Mutating a minibinder against a Nitrososphaerota cupin

The target, a cupin type-1 domain-containing protein from Nitrososphaerota: MDFLDNLKKTNILSSPVKKVKKNYFTGPIKIQEISTITRPNEHDMYHVKFLKSSRTKLHYHSGAQLLIVTKGTGSLILYKKKDHTASKFQIKITKTINLKNGDVSYIPAKTLHTHGAVKNEKIFSHIAINFYPNKNNAVKTVWFESDLKSNLFHKIS

The starting 75-residue minibinder: GRRFVMEMPNAVVTFSLSRDDDDPNDLTLEVTVEVNGDDADDFSDSESDRVMRLLYELIDIAAEELSDADDDDDA

Predicted starting complex, target first:
Amino acid sequence: MDFLDNLKKTNILSSPVKKVKKNYFTGPIKIQEISTITRPNEHDMYHVKFLKSSRTKLHYHSGAQLLIVTKGTGSLILYKKKDHTASKFQIKITKTINLKNGDVSYIPAKTLHTHGAVKNEKIFSHIAINFYPNKNNAVKTVWFESDLKSNLFHKIS
Amino acid sequence: GRRFVMEMPNAVVTFSLSRDDDDPNDLTLEVTVEVNGDDADDFSDSESDRVMRLLYELIDIAAEELSDADDDDDA
């Protein structure tokens, strides 16, 4: 048996397409899984394509995230949550970062953010590297809209 | 700042986008829901979608205003 036959690589343009939950994005996107083929121990990796000026909705990850822009123009917006009660929330935009082809941006763990294509951009794509928060825990993504609907619009239980 | 009010049968939703007077680069988005009755279950999925759609439109406006303010050259 040749141990080089276990060498794993994939092309970011032809990697398998993941099913997308549309309610987490403002429009059409395509996500290709990379780390399911290369199988690293420390991260999940995706190639993400935002179509028709699409963006993510508000979210954070349990670990850090690295974005590496591969095409087009986008932006990264960072937020802090100030208040969140059953009847009110406040978020503050703490930073807006323009992203162009070749840019790399690092998002610390548990940082509330959105990112995606700028207005009128037809295609914006990037690699996402989502680092595990520790050896034994996969990355969790927490979508603010899910928390908002549960806490703000359904007050009685 | 900009303020939008969405009146619904059992709730009033207020959106506020404002700049800090001391730091014009700080933008705050506030969403307040005031339920006017005991029946929060009547807040439909379509009403919730309308609220979230406006939220993301306001976020887009805020991002453009921050970007445009940095790039403009006033005569």
């Amino acid at each position: 048996m040749d141990f080089l036959d276990n060498l794993k690589k994939t092309n970011i343009l032809s990697s398998p397409v993941k099913k997308v939950k549309k309610n987490y994005f403002t429009g059409p996107i395509k996500i290709q899984e990379i780390s399911t083929i290369t199988r690293p121990n420390e991260h999940d990796m995706y190639h993400v394509k935002f179509l028709k000026s699409s963006r993510t909705k508000l979210h954070y990850h349990s670990g850090a995230q690295l974005l590496i822009v591969t095409k087009g123009t986008g932006s990264l917006i960072l937020y802090k949550k100030k208040d969140h009660t059953a009847s009110k929330f406040q978020i503050k935009i703490t930073k807006t970062i323009n992203l162009k082809n070749g840019d790399v941006s690092y998002i610390p763990a548990k940082t509330l953010h959105t990112h995606g294509a700028v207005k009128n951009e037809k295609i914006f794509s990037h690699i996402a590297i989502n680092f595990y928060p520790n050896k034994n825990n996969a990355v969790k993504t927490v979508w603010f809209e899910s928390d908002l609907k549960s806490n703000l619009f359904h007050k009685i239980s | 700042g900009r303020r939008f009010v969405m009146e619904m049968p059992n709730a009033v939703v207020t959106f506020s986008l404002s700049r800090d007077d001391d730091d014009p680069n700080d933008l705050t988005l506030e969403v307040t829901v005031e339920v006017n009755g005991d029946d929060a279950d009547d807040f439909s999925d379509s009403e919730s979608d309308r609220v979230m759609r406006l939220l993301y439109e306001l976020i887009d406006i805020a991002a453009e205003e921050l970007s445009d303010a940095d790039d403009d050259d006033d005569a």

The binder's third strand pairs with target residues Ser87 to Ile93 through backbone hydrogen bonds. Its helix lies across the target's Lys57, Leu58, Ile77 and Tyr79 and reaches a helical patch around Phe153. All structures and binding outcomes here are computed predictions, with nothing measured in an assay.

Candidate 1 applies E30Y + Y56Q + L66T to the starting design, our first baseline. Binder Glu30 pairs with target Lys88 and Gln90, Tyr56 rests on target Lys57 and Leu58, hydrogen-bonding to the latter's backbone, and Leu66 grazes target Ile93 and Thr96. In silico, the combination should lower affinity. The variant cannot be placed reliably, so the cause is open, though losing the tyrosine's ring and hydroxyl is plausibly costly.

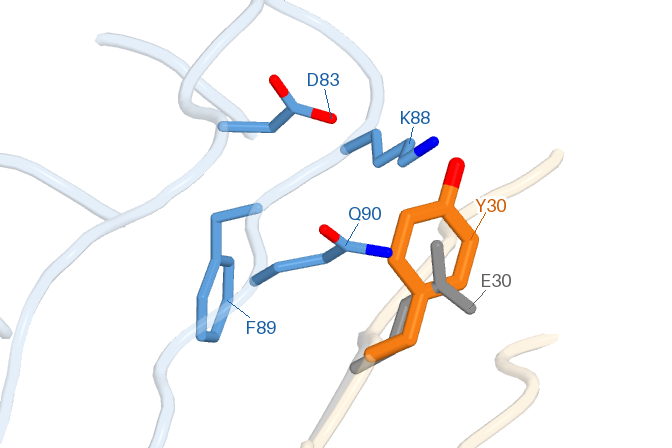
E30Y laid onto the earlier pose near target Lys88 and Gln90, with the old side chain gray, the new one orange and target residues blue. Throughout, dashed lines are the polar contacts of just the one model drawn; the discussion ignores those that don't recur across predictions.

Candidate 2 is D38E + L66E. Binder Asp38 is a loop residue with no stable partner, while Leu66 sits at the edge of target Ile93. This sequence is predicted to bind more loosely. Its pose is uncertain, but a carboxylate would be a poor neighbor for isoleucine.

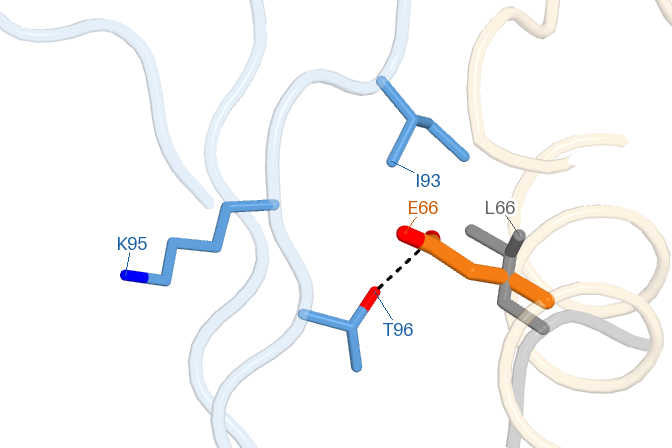
L66E beside target Ile93, Lys95 and Thr96.

Candidate 3, Y56W + I59M + E64P, alters the binder helix where Tyr56 meets target Lys57 and Leu58, Ile59 meets target Tyr79, and Glu64 forms a salt bridge with target Lys119. Modelled recognition is poorer, and no trustworthy complex emerges. Proline may disrupt the helix, and tryptophan cannot reproduce tyrosine's hydroxyl.

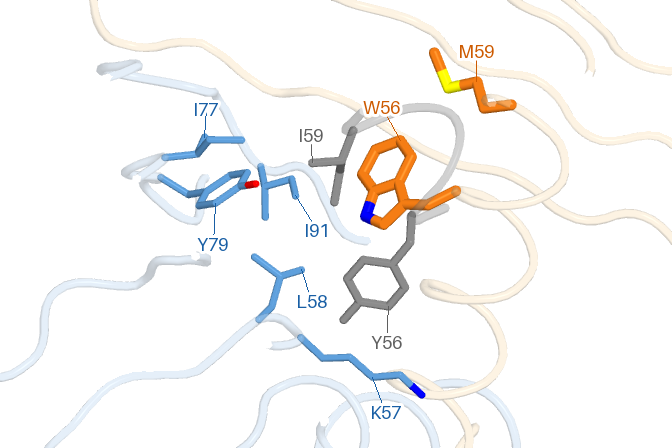
Y56W + I59M laid onto the earlier pose near target Lys57, Leu58 and Tyr79.

Candidate 4 is L27Q + T32F + D41G + Y56R. Binder Leu27 pairs its backbone with target Ile93, Thr32 skims target Ser87 and Lys88, Asp41 has no lasting contact, and Tyr56 covers target Lys57 and Leu58. As a result of these mutations, predicted affinity decreases. Without a dependable pose, repulsion between the new arginine and target Lys57 is only a guess.

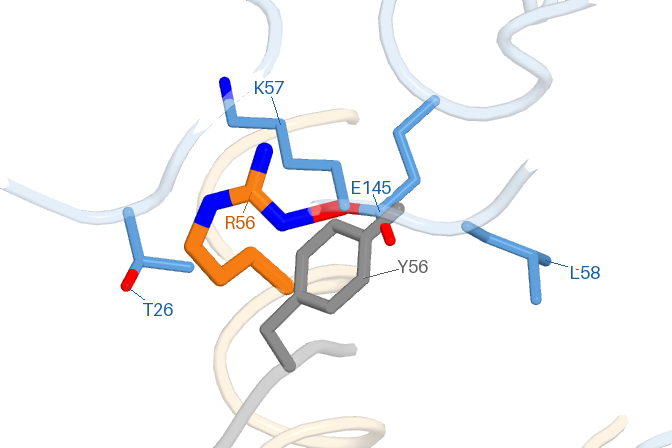
Y56R near target Lys57, Leu58 and Glu145.

Candidate 5 is V33Y + D38N + I59V + A63E. In the binder, Val33 touches target Ser87 and Leu152, Ile59 target Tyr79, and Ala63 target Ile77; Asp38 is free. The set seems to diminish computed affinity. The binding mode is unresolved, though glutamate would put charge against a hydrophobic neighbor.

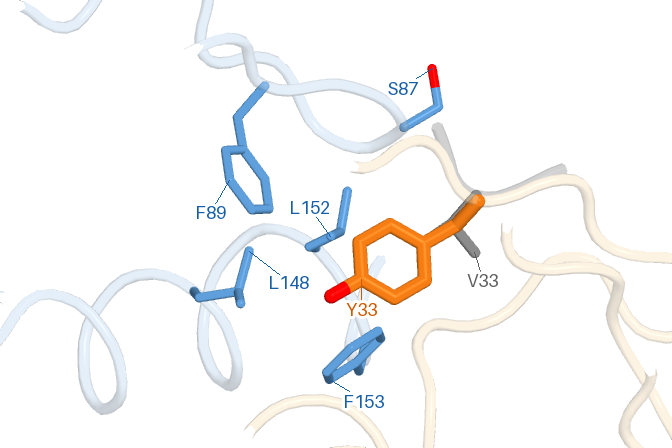
V33Y laid onto the earlier pose near target Phe89, Leu152 and Phe153.

Candidate 6 is L27M + D70Q. Binder Leu27 holds target Ile93 through its backbone alone, and Asp70, late in the helix, has no regular partner. In silico, the pair should raise affinity greatly, and it becomes the baseline. Met27 keeps the strand pairing and adds side-chain packing on target Ile93, while Gln70 just reaches target Thr96. Binder Asp20 also gains target Lys82 and Lys92. The flexible methionine probably covers the isoleucine better, although neither mutation is tested alone.

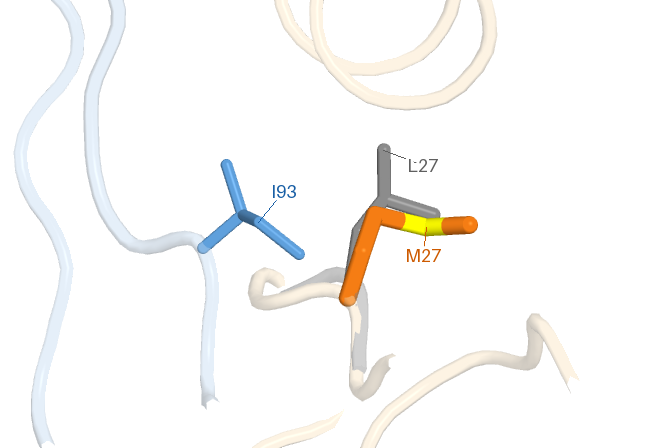
L27M against target Ile93.

Candidate 7 is D39E + F43H + Y56N. Binder loop residues Asp39 and Phe43 make no persistent contact in this baseline, whereas Tyr56 still engages target Lys57 and Leu58. The sequence is predicted to bind far more loosely, with no credible pose. Tyr56 is the likeliest loss, since asparagine lacks its reach and flat surface.

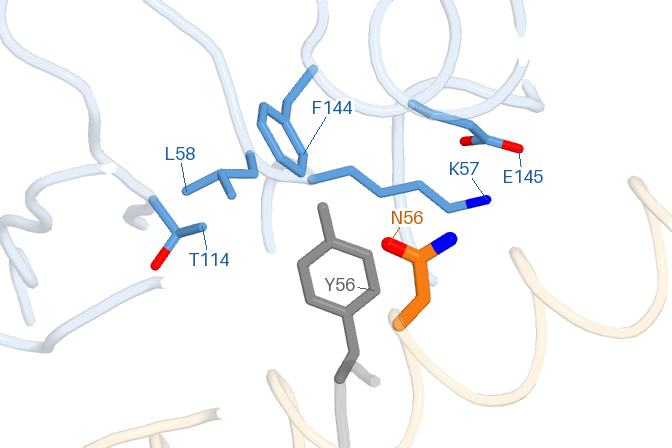
Y56N near target Lys57 and Leu58.

Candidate 8 is D26E + E30S + D42E + S48W. Binder Asp26 and Glu30 form salt bridges with target Lys92 and Lys88 respectively, Asp42 is unengaged, and Ser48 brushes target Lys149. Predicted recognition is essentially intact, and the baseline stays. Glu26 keeps its bridge, Glu42 reaches target Phe153, and Trp48 spreads over target Leu148, Lys149, Leu152 and Phe153. These gains may be offset by losing the Lys88 bridge and binder Val31's packing on target Phe89.

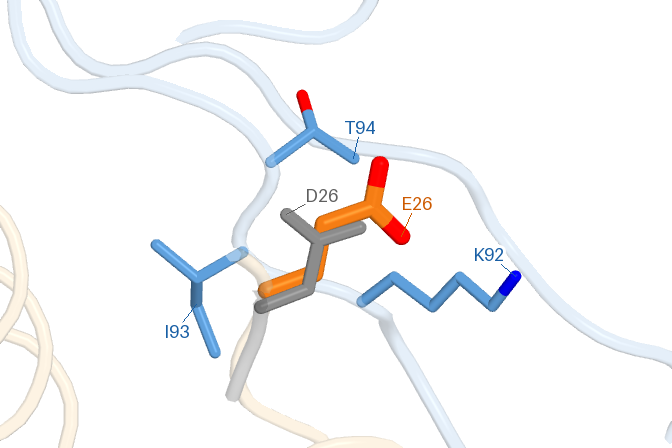
D26E beside target Lys92 and Thr94.

Candidate 9 is I59L + D60R. Binder Ile59 leans on target Tyr79, and Asp60 lies just within reach of target Arg55. With these mutations, computed affinity holds, so neither is adopted here. Leu59 extends its packing to target Leu58 and Ile93. Arg60 hydrogen-bonds to the backbone of target Ser53 but brings like charge close to Arg55, perhaps cancelling any benefit.

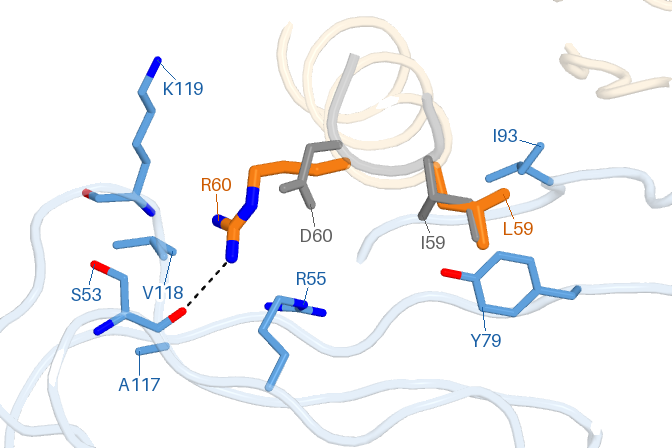
I59L + D60R near target Ser53, Arg55, Tyr79 and Ile93.

Candidate 10 is D26E + I59L + L66V. Binder Asp26 contacts target Lys92 and Thr94, Ile59 target Tyr79, and Leu66 target Ile93 and Thr94. The trio seems to enhance predicted affinity and becomes the baseline. Glu26 and Leu59 repeat their earlier contacts, Val66 fits against target Ile93, Lys95 and Thr96, and binder Ser67 now meets Thr96 too. The shorter valine may let the helix settle closer, but its share cannot be separated from the others'.

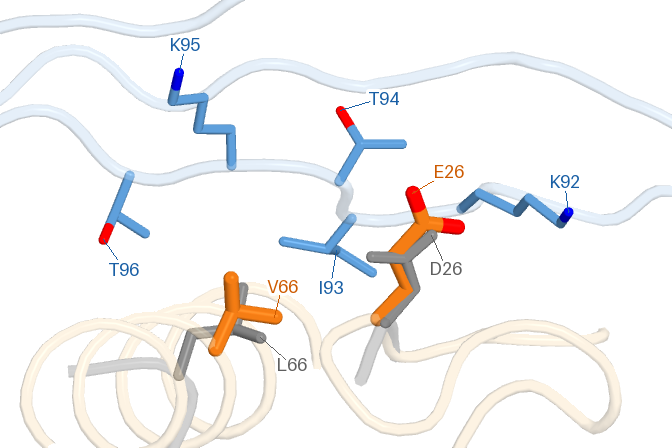
L66V + D26E along target residues Lys92 to Thr96.

Candidate 11 is T28L + V51I + M52E + A62G. Binder Thr28 touches target Gln90, Val51 target Phe153, Met52 target Glu145 and Leu148, and Ala62 target Ile93. In silico, these should raise affinity, and all four enter the baseline. Leu28 spans target Gln90 and Lys92, Ile51 stays on Phe153, and Gly62 largely withdraws from Ile93. Glu52 forms a salt bridge with target Lys57. That charge pairing and the leucine's broader packing are plausible contributors.

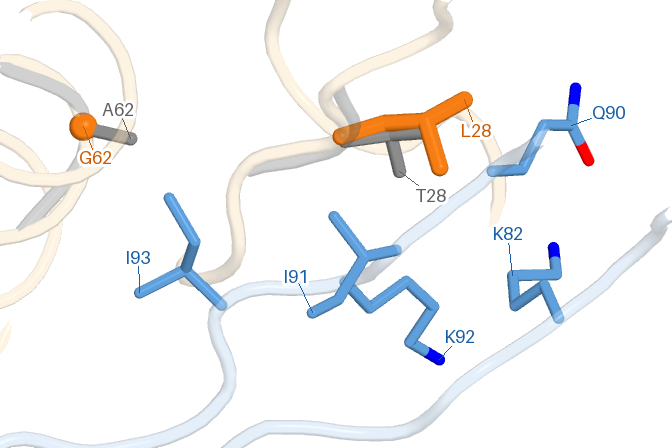
T28L + A62G near target Gln90, Lys92 and Ile93.

Candidate 12 is L29F + E30D + D42N. Binder Leu29 pairs with the backbone of target Ile91, Glu30 contacts target Lys88 and hydrogen-bonds to Gln90, and Asp42 now hydrogen-bonds to target His154. The sequence is predicted to bind about as tightly, leaving the baseline in place. Phe29 adds packing on target Ile91 while both side-chain hydrogen bonds disappear, possibly an even trade.

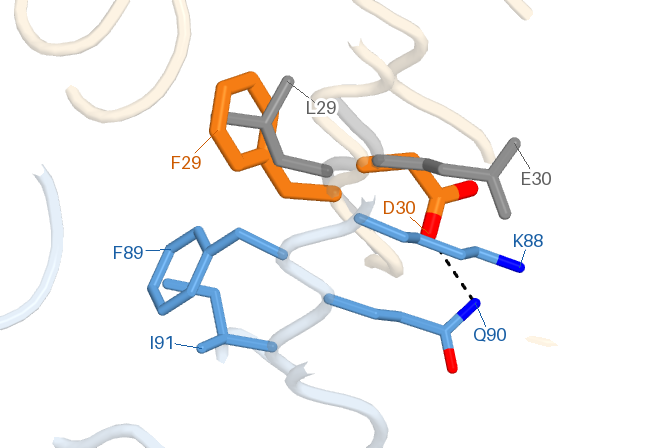
E30D + L29F along target residues Lys88 to Ile91.

Candidate 13 is E30T + V35P + D42R + D45A. Binder Glu30 and Asp42 hold target Gln90 and His154 respectively, Val35 has no partner, and Asp45 grazes target Lys149. Modelled recognition is about the same, and the baseline stands. Thr30 preserves the Gln90 bond, whereas Arg42 gives up His154, suggesting that this loop contact is dispensable.

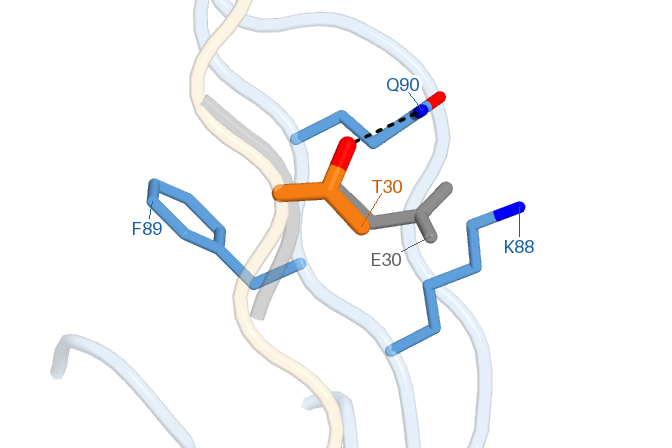
E30T beside target Lys88 and Gln90.

Candidate 14 is A11G + D22E + S48R + D68R. Of these binder residues only Ser48 touches the target, lightly, at Lys149. Predicted affinity holds, and nothing is carried forward. Arg48 lies against target Lys149 despite their like charges, and Glu22 skims target Lys92. These positions are probably too peripheral to matter much.

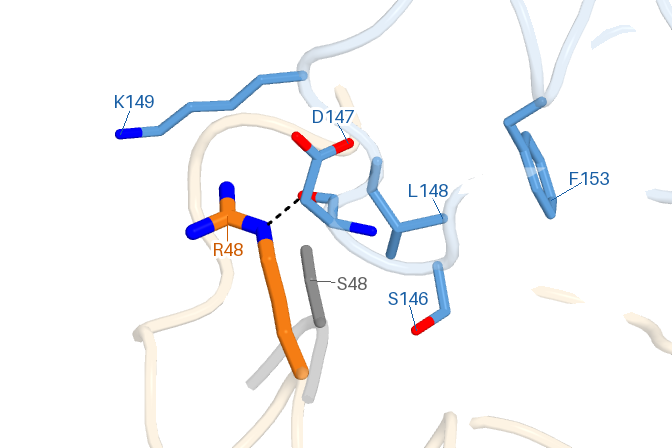
S48R near target Lys149 and Phe153.

Candidate 15 is V31F + E52D + Y56L + Q70E. Binder Val31 pairs with target Phe89, Glu52 with target Lys57, and Tyr56 with target Lys57 and Leu58; Gln70 by now lies on target Lys95 and hydrogen-bonds to Thr96. The set seems to diminish computed affinity sharply. Phe31 gains packing on target Phe89, Phe144, Leu148 and Leu152, and Asp52 keeps the salt bridge. However, Leu56 loses target Leu58 and Glu70 disengages, so two polar anchors go together, which likely outweighs the added packing.

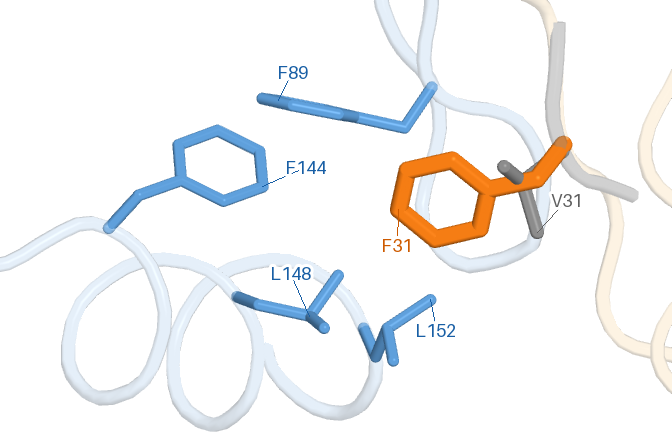
V31F among target Phe89, Phe144, Leu148 and Leu152.

Candidate 16 is L29I + F43V + A63R. Binder Leu29 pairs with target Ile91, Phe43 rests on target Phe153, and Ala63 on target Ile77. In silico, the combination should lower affinity substantially. All three contacts survive, but Arg63 presses against target Arg55. Repulsion and crowding are reasonable suspects, and the result with glutamate in candidate 5 also fits a preference for something small and neutral here.

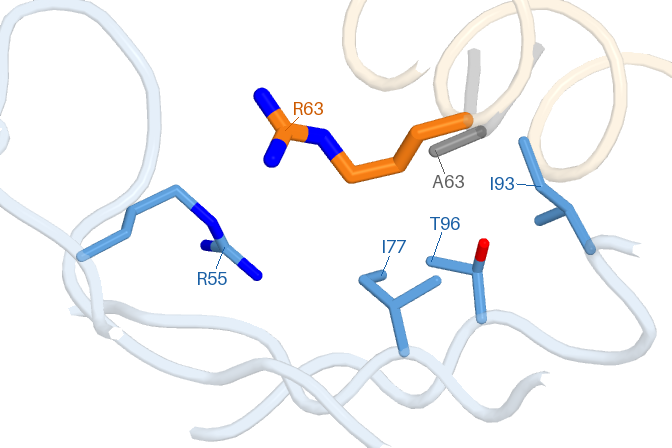
A63R near target Arg55 and Ile77.

Candidate 17 is A40E + G62L + V66I + Q70T. Binder Ala40 is free, Gly62 barely reaches target Ile93, Val66 contacts target Ile93, Lys95 and Thr96, and Gln70 holds the last two. The sequence is predicted to bind much more loosely. Leu62 and Ile66 both contact target Ile93, but the grip of positions 66 and 70 on Lys95 and Thr96 is lost, as is binder Met27's packing on Ile93. The added bulk may push the helix away, and threonine may be too short to replace glutamine.

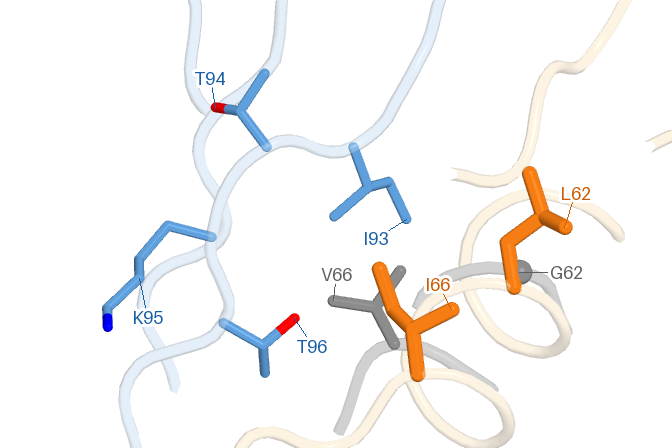
V66I + G62L along target residues Ile93 to Thr96.

The best design is candidate 11, which carries D26E + L27M + T28L + V51I + M52E + I59L + A62G + L66V + D70Q. It is predicted to bind far better than the start, with a confidently modelled interface.

Its sequence: GRRFVMEMPNAVVTFSLSRDDDDPNEMLLEVTVEVNGDDADDFSDSESDRIERLLYELLDIGAEEVSDAQDDDDA

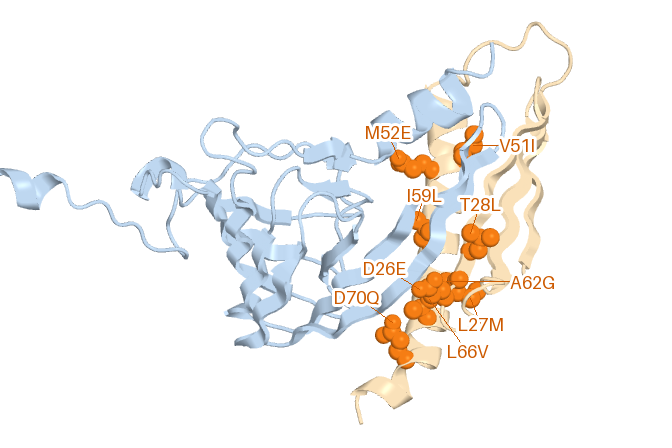
The final complex, with the target pale blue, the binder pale orange and side chains that differ from the start as orange spheres.

The predictions favor a binder strand that pairs with target Ser87 to Ile93 through positions 27, 29, 31 and 33, with hydrophobic cover for target Ile93 from Met27, Leu59 and Val66. They favor acidic residues at binder 26 and 52, facing target Lys92 and Lys57, and nonpolar ones at 43 and 51, against target Phe153. Binder Tyr56 and Gln70 appear to anchor the helix at target Leu58 and Thr96: every variant replacing Tyr56, or Gln70 once installed, fares worse, though always alongside other mutations. Binder positions 30, 42 and 48 tolerate variety. The models argue against bulk at binder 62, charge at 63 or 66, and proline within the helix, and extra packing alone does not ensure better predicted binding.